How do you get a small helical protein to hold a surface that mixes greasy side chains, charges of both signs and a stretch of strand backbone? Each asks for different chemistry, and the binder has to supply it all within one fold. That was the problem posed by this site on the bacterial UPF0102 protein GX554_04460.

Here is the target, which may be one domain of that protein: MDKRSKGAAGEELAVRYLKKRRYKILCRNFRTKSGEIDIIASKNNATVFIEVKLRNSASFGYPYEAVDKTKATHLQKTALAYLIQNNLSESPCKFEIVSILKDGDEYKIDIIPLDL

And here is the starting minibinder: QREVEALDNLFRILKAASPDHGDRELEELLAEAKRIRDSRDFDFEAFRSVIREAFRLMRRLLR

Predicted structure:
């Protein structure tokens, strides 16, 4: 089993969870020379840029402080490219994390605002 | 208030990308946007107008 199979499984969990929460998936694995965004979705007329984080232990806490300044800048530049390509300059936008915690045989999924 | 936050997100995105271009007009627009955002008598429509203009300029620079 390769690394893409494990990452794809986490992303599929995130997509299913987002759909249950009435997100509309617009794009997956959007990539530019500035970086990559795992999932781009819409909800309530806002464009939502989403990172998926799969973790095995709650002891690492929430990932809201796991995004350093360099990563934040890359996310913002990549998001800008998407907004320009799709003429979304006047649409509200936000960044979120889908946190997937594997706890034994179960998954706990949360959507966490990411303030950049 | 929700609209202000969303527009501020766009401002932050533009500001993060602007150094790559070294464009004086873009930097002046973003400085103007910051001044409006930080003003005591915040003018939402002025803020929106400047951000829209900065976005259009950035679009041209990325073409």
């Amino acid at each position: 089993m390769d690394k893409r199979s494990k990452g794809a499984a986490g992303e599929e969990l995130a997509v299913r969870y987002l759909k249950k929460r009435r997100y509309k998936i617009l794009c997956r694995n959007f990539r530019t020379k500035s970086g990559e965004i795992d999932i781009i979705a819409s909800k309530n007329n806002a464009t939502v840029f989403i990172e998926v984080k799969l973790r095995n232990s709650a002891s690492f806490g929430y990932p809201y402080e796991a995004v350093d300044k360099t990563k934040a800048t890359h996310l913002q530049k990549t998001a800008l490219a998407y907004l320009i390509q799709n003429n979304l300059s006047e649409s509200p936008c936000k960044f979120e994390i889908v946190s997937i915690l594997k706890d034994g045989d179960e998954y706990k999924i949360d959507i966490i605002p990411l303030d950049l | 208030q929700r609209e202000v936050e969303a527009l501020d997100n766009l401002f932050r995105i533009l500001k993060a990308a602007s150094p790559d271009h070294g464009d004086r007009e873009l930097e002046e627009l973003l400085a103007e946007a910051k001044r409006i955002r930080d003003s005591r008598d915040f003018d939402f429509e002025a803020f929106r107008s400047v951000i829209r203009e900065a976005f259009r300029l950035m679009r041209r620079l990325l073409r």

The structures and verdicts you will meet were all computed, and no affinity was ever measured.

The target offered a helix carrying Q76, K77, L80, L83 and I84, a loop running through S89, E90 and P92, a strand from C93 to F95, and D115 near its end. The binder met these with its first and third helices. It was 63 residues long, so any higher number belongs to the target. Each mutant was made from the best design so far, which I will call the template.

We begin with A6->G and L7->F, in the binder's first helix. Computationally, this mutant bound far better than the starting design. A6 had rested against the target's P92, whereas glycine made a backbone-to-backbone hydrogen bond with C93, presumably because losing the methyl let the chains approach. L7 had found no steady partner, but the larger phenylalanine lay against E90 and P92. We cannot divide the credit, and both mutations went into the template.

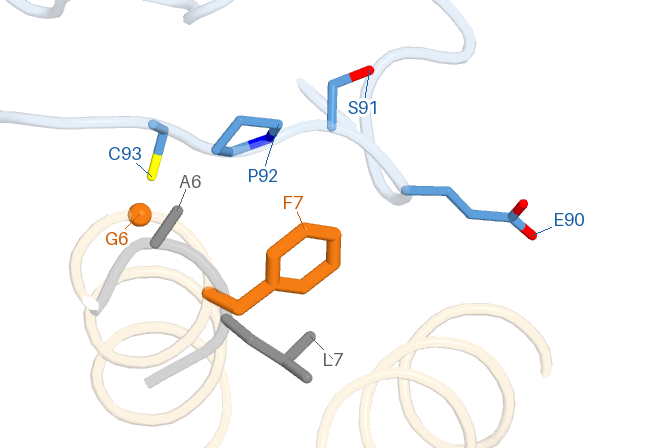
A6->G and L7->F beside target E90, S91, P92 and C93, with old side chains in gray, new ones in orange and target residues in blue. Throughout, dashed lines are the polar contacts of just the one model drawn; the text follows the consensus of the predictions, so the two can differ.

Next came A17->T with F55->N, a mutant that seemed, in the model, to bind much less strongly than the template. Threonine pressed on the target's K77 and L80, which alanine had only grazed. In the third helix, asparagine hydrogen-bonded to the S89 backbone but gave up phenylalanine's contacts with L80 and L83. Uncovering those leucines was plausibly costly, though either mutation could have been responsible.

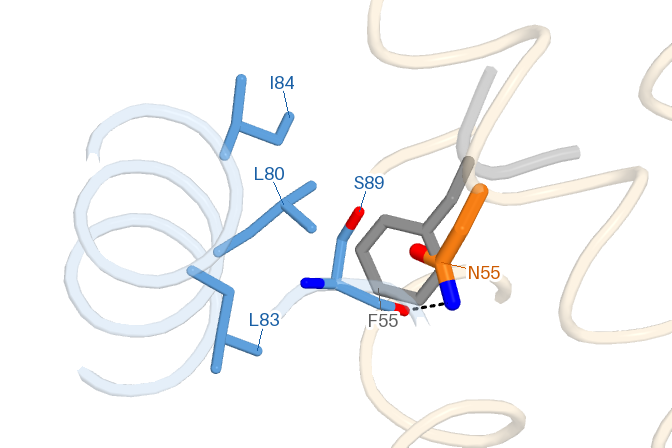
F55->N with target L80, L83, I84 and S89.

The mutant carrying F7->R and I13->L was predicted to bind less avidly than the template. Arginine gained a salt bridge and a backbone hydrogen bond with the target's E90, but left P92. Leucine kept isoleucine's partners, Q76, L80 and F95, and added A79. Meanwhile the binder's G6 lost its bond to C93, so the new polar contacts may have come at the expense of backbone fit.

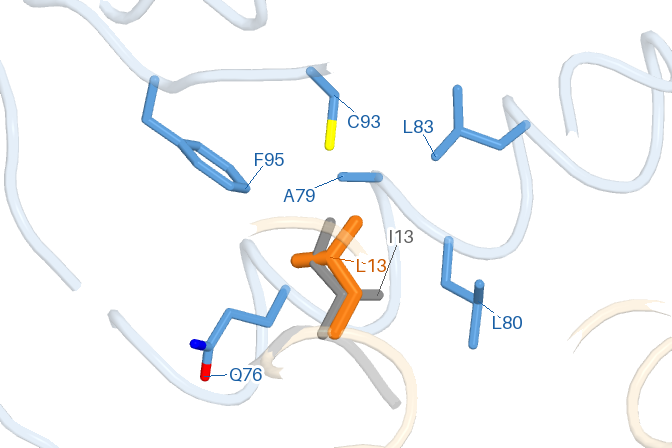
I13->L among target Q76, A79, L80, L83, C93 and F95.

Relative to the template, I13->N with M58->Y made a much poorer predicted binder. I13 had sat against the target's Q76, L80 and F95, and M58 against L80 and I84. The mutant could not be placed reliably, so I have no new contacts to describe. A polar amide in a greasy site, or a bulky ring replacing flexible methionine, might each have spoiled the fit.

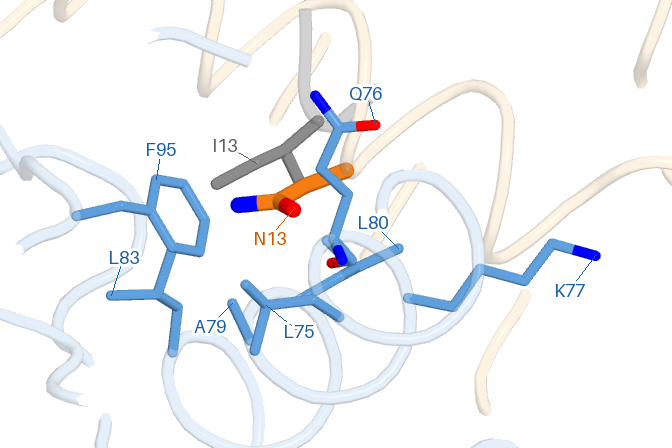
I13->N, laid onto the earlier design's pose, with target L75, Q76, K77, A79, L80, L83 and F95.

With N9->M and R12->L, the computed binding compared unfavorably with the template's. N9 had hydrogen-bonded to the target's C93 backbone, while methionine could only lean on C93 and F95. R12 had formed a salt bridge with D115, while leucine merely brushed Q76. Hydrophobic contact apparently did not repay the combined loss of polar pairing.

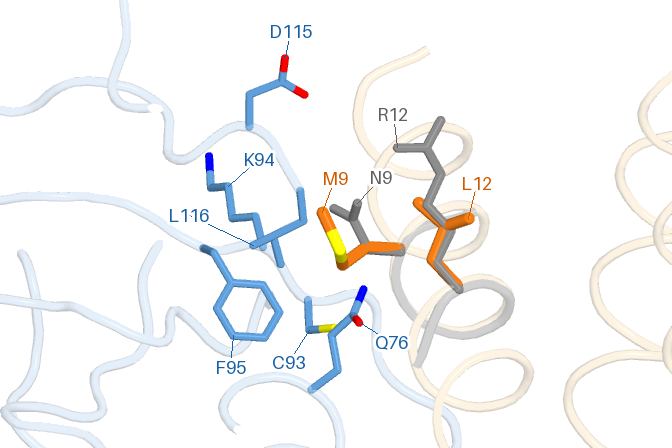
N9->M and R12->L near target Q76, C93, K94, F95, D115 and L116.

Now take A17->V with R52->L. The prediction was that this mutant bound far less strongly than the template. Valine, like threonine, pushed up against the target's K77 and L80. Leucine touched S89 and E90 but could not reproduce arginine's salt bridge and backbone hydrogen bond to E90. The binder's R48 picked up a salt bridge there, evidently without rescuing the pair.

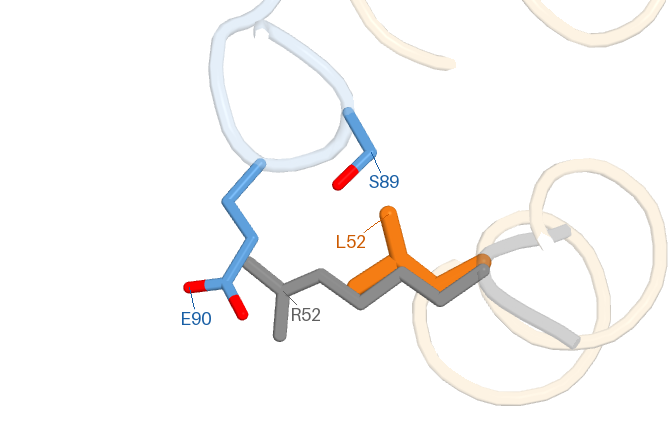
R52->L beside target S89 and E90.

Then I13->L was tried alone, and it was expected to bind less avidly than the template. Leucine retained the target's Q76, L80 and F95 and also reached A79 and C93, while the binder's F7 slipped off E90. Notice that touching more residues did not help. These side chains are isomers, so I would infer that the position of the branch mattered.

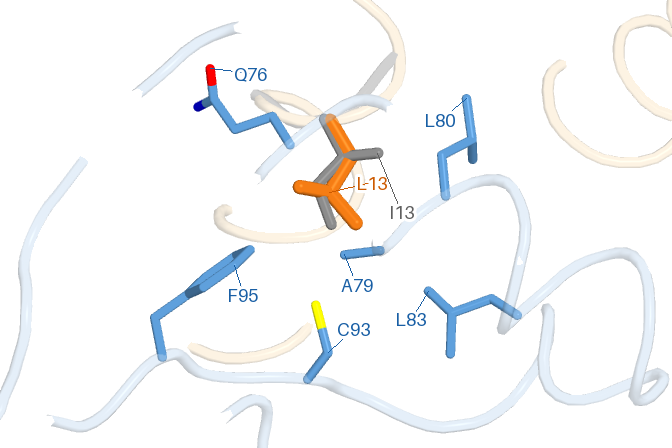
I13->L with target Q76, A79, L80, L83, C93 and F95.

Together, N9->L and R52->Q gave a far poorer binder than the template in the calculations. Leucine lay along the target's C93, K94 and F95 but lacked asparagine's hydrogen bond, and neutral glutamine scarcely reached E90, which arginine had gripped. The G6 bond to C93 and the F7 contact with P92 also vanished, suggesting that the first helix had lost its seating.

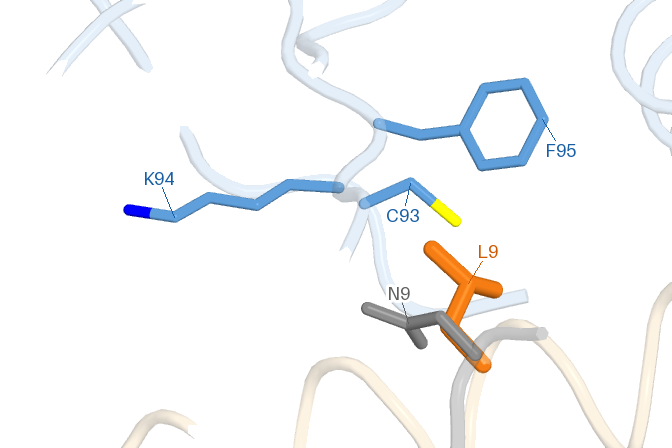
N9->L along target C93, K94 and F95.

Computationally, the binder carrying R59->K, in the third helix, bound comparably to the template. Lysine still lay against the target's I84, and hydrogen-bonded to N87 where arginine had used S89. A long stem with a positive tip seemed to serve either way, and the template kept its arginine.

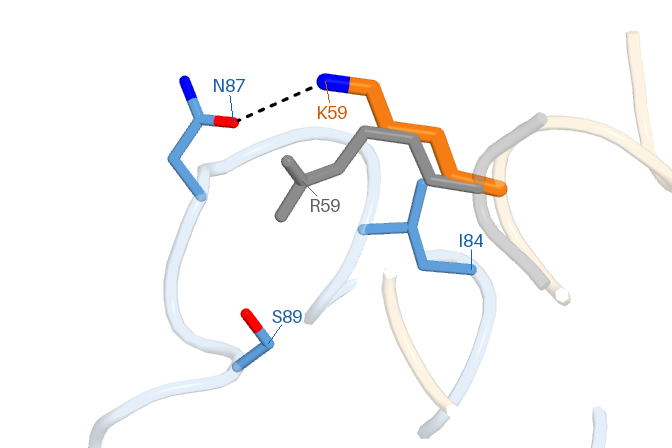
R59->K near target I84, N87 and S89.

A17->Q seemed, by prediction, to bind much more weakly than the template. Glutamine made real contact with the target's K77 and L80, where alanine had hardly any, but the binder lost L10 against C93, A16 against Q76 and R52's salt bridge to E90. Perhaps the extra bulk propped the helix away. That would also fit the threonine and valine mutants, although each carried another mutation.

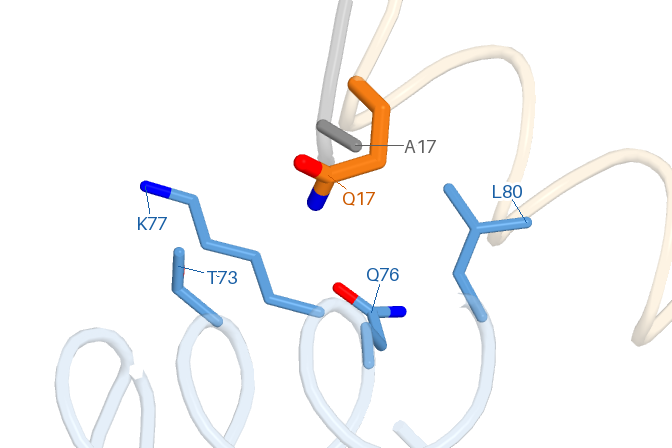
A17->Q facing target T73, Q76, K77 and L80.

The D20->W mutant was likely, on the modelling, to bind far less avidly than the template. Aspartate had formed a salt bridge with the target's K77, and tryptophan simply lay against that lysine. The ring was probably a poor substitute for a complementary charge.

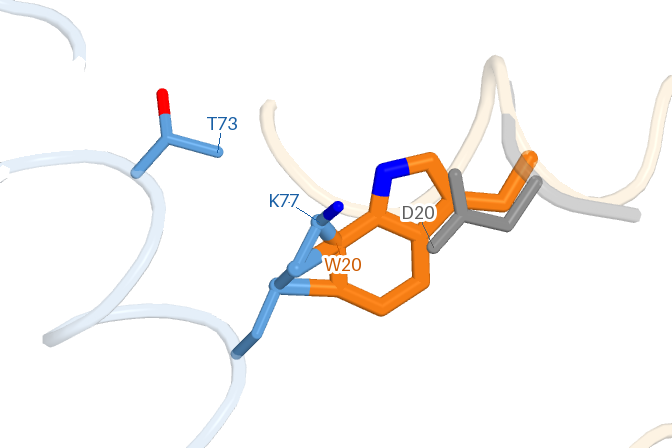
D20->W near target T73 and K77.

Relative to the template, R2->E made a better predicted binder. Neither residue held a steady contact with the target, and R52 actually lost its salt bridge to E90, so the contacts did not explain this result. Reversing the charge may have suited the target's nearby K94, or the start of the binder's helix, where acidic residues are generally comfortable. E2 was carried into the template.

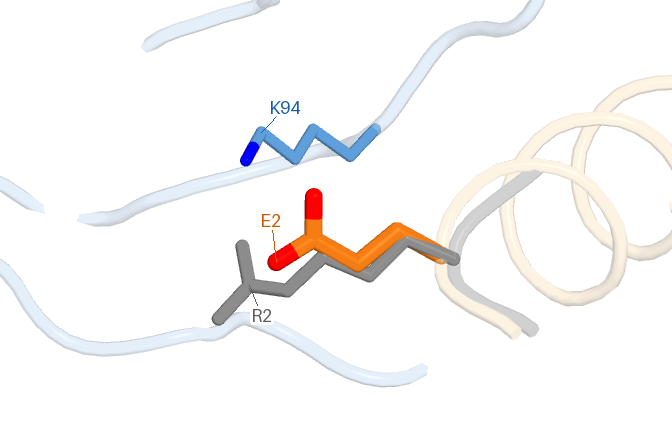
R2->E with target K94.

With R59->V, computed binding fell far below the template's. Valine still touched the target's I84 but could not make arginine's hydrogen bond to S89. Since lysine had been tolerated, the position probably needed reach and a polar, positive tip. Valine is also a weaker helix former than either.

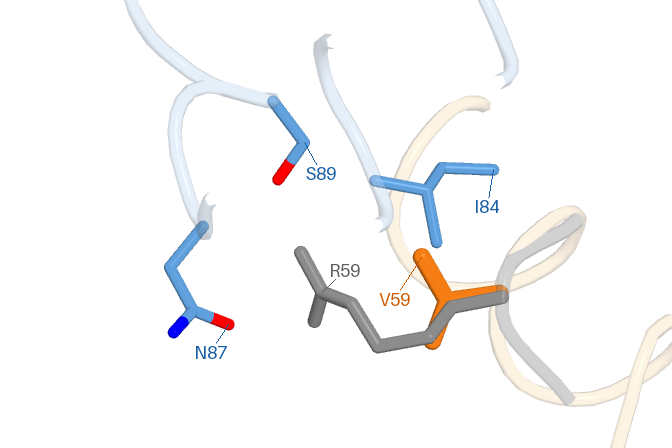
R59->V beside target I84, N87 and S89.

F55->M appeared in the model to bind more strongly than the template. Methionine touched the target's L80 and S89, just as phenylalanine had. The gains were elsewhere, as the binder's F7 reached S91, R56 settled against E90 and L62 met L80. Unlike asparagine, methionine stayed greasy, and its flexibility may have let the helices seat better. This mutant became the template.

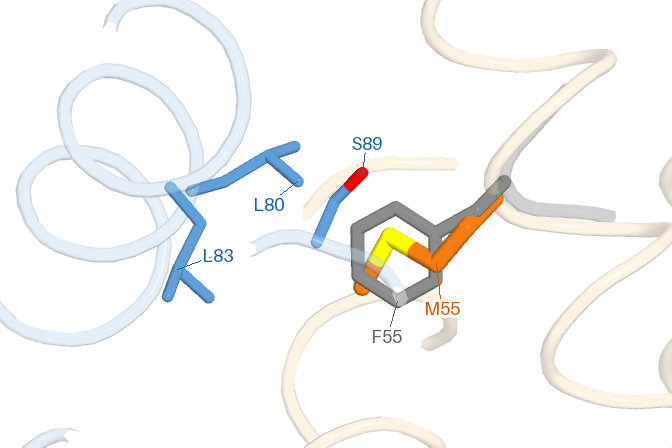
F55->M against target L80, L83 and S89.

Its neighbor was changed next, with R56->Y, and this mutant was expected to bind less avidly than the template. Arginine had lain against the target's E90 and formed a salt bridge with it. Tyrosine found no lasting contact, and F7 came off S91. Losing a positive partner for that glutamate was the likely cost.

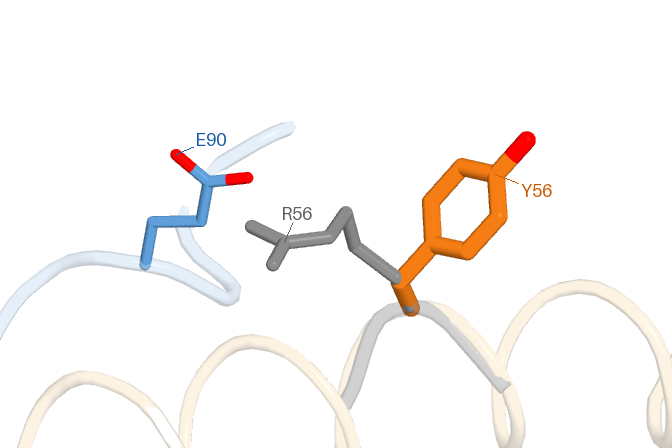
R56->Y near target E90.

Back in the first helix, I13->E made a far poorer predicted binder than the template. Isoleucine's contacts with the target's Q76, L80 and F95 disappeared, glutamate formed no steady ones, and the binder adopted a different pose. Burying a carboxylate against leucine and phenylalanine is expensive, which may be why the original arrangement was abandoned.

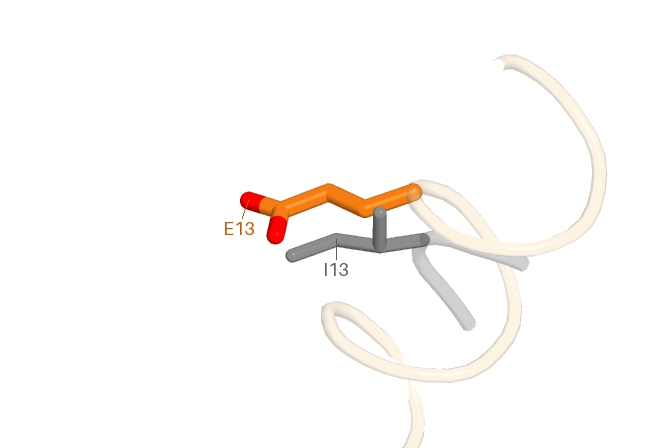
I13->E, with the old binder laid onto the new pose and no target residue close enough to draw.

Computationally, the binder carrying G6->L bound much worse than the template. The backbone hydrogen bond to the target's C93 was gone, and leucine touched E90 instead. F7 left S91 and P92, and a salt bridge that the template's E2 had by now formed with K94 was lost. There was apparently no room for leucine where glycine had met the strand.

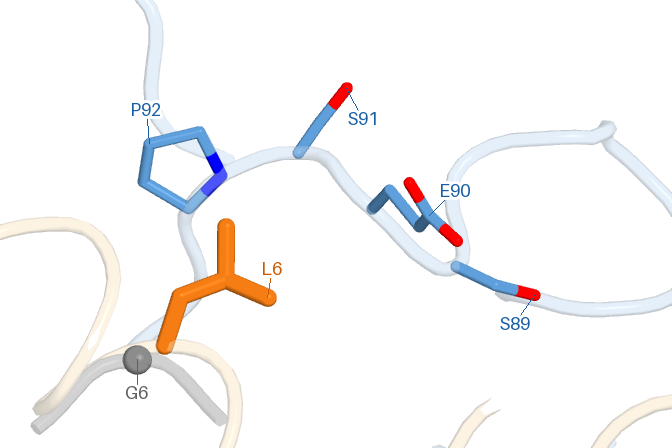
G6->L, with the old binder laid onto the new pose, near target S89, E90, S91 and P92.

L10->Y seemed, in the prediction, to bind less strongly than the template. Leucine had touched the target's C93. Tyrosine added L83, S89 and P92 and hydrogen-bonded to the backbone of L88 and S91, but F7 and R56 both lost hold of E90. The larger ring may have made its own contacts by disturbing those of other residues.

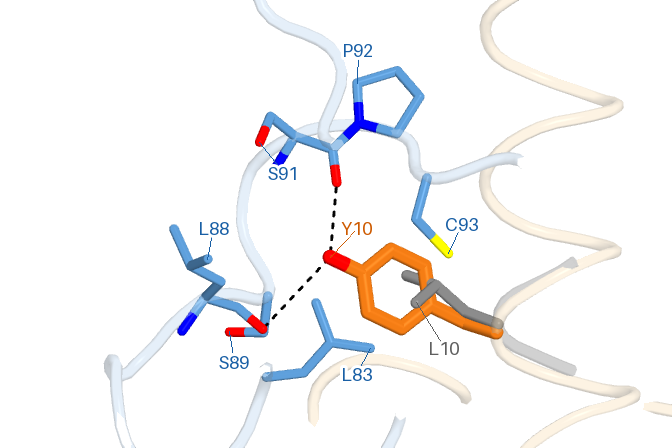
L10->Y among target L83, L88, S89, S91, P92 and C93.

The mutant with G6->A and R52->H was predicted to bind far less avidly than the template. Alanine returned to the target's P92 and gave up the backbone bond to C93. Histidine touched E90 without arginine's hydrogen bond to its backbone, and F7 and R56 lost their packing there. Even a methyl may have been too much at position 6, though the histidine could share the blame.

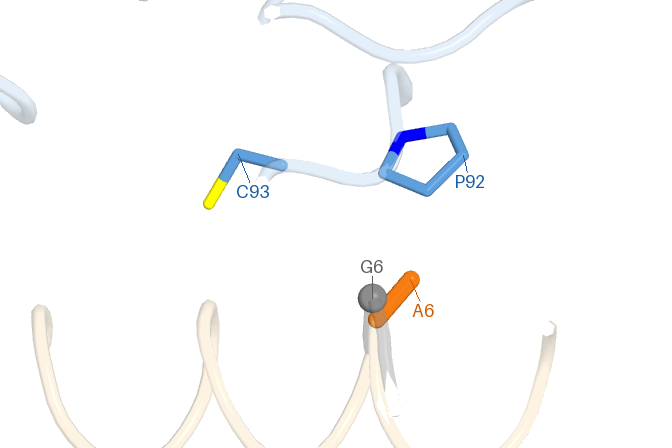
G6->A beside target P92 and C93.

So the best design carried R2->E, A6->G, L7->F and F55->M. Its modelled interface was confident, and it was predicted to bind far better than the start.

Here is its sequence: QEEVEGFDNLFRILKAASPDHGDRELEELLAEAKRIRDSRDFDFEAFRSVIREAMRLMRRLLR

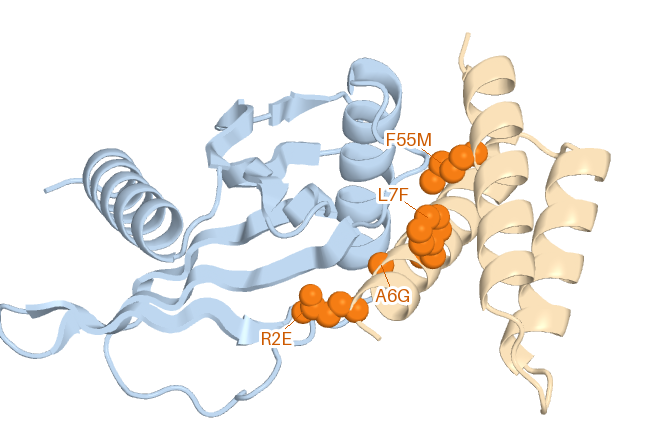
The final complex, with the target in pale blue, the binder in pale orange and side chains that differ from the start as orange spheres.

What, then, did this target want? Along its strand and loop, the predictions favored a close approach by the binder's first helix. That meant glycine at 6 and asparagine at 9, both hydrogen-bonding to the C93 backbone, phenylalanine at 7 against the loop, and leucine rather than tyrosine at 10. On the target's greasy patch around L80, they favored isoleucine at 13, flexible methionine at 55 and a small alanine at 17, with the binder's M58 and L62 also in contact.

Around that patch, the predictions favored matched charges, with the binder's E2 toward K94, R12 toward D115, D20 toward K77, and R52 and R56 toward E90. Position 59 took either arginine or lysine. The evidence at 7, 9, 12, 52 and 58 was less direct, because those positions changed only in pairs. What the predictions warned against was bulk at 6, 10 or 17, polar residues in the greasy patch, and trading a salt bridge or hydrogen bond for hydrophobic contact.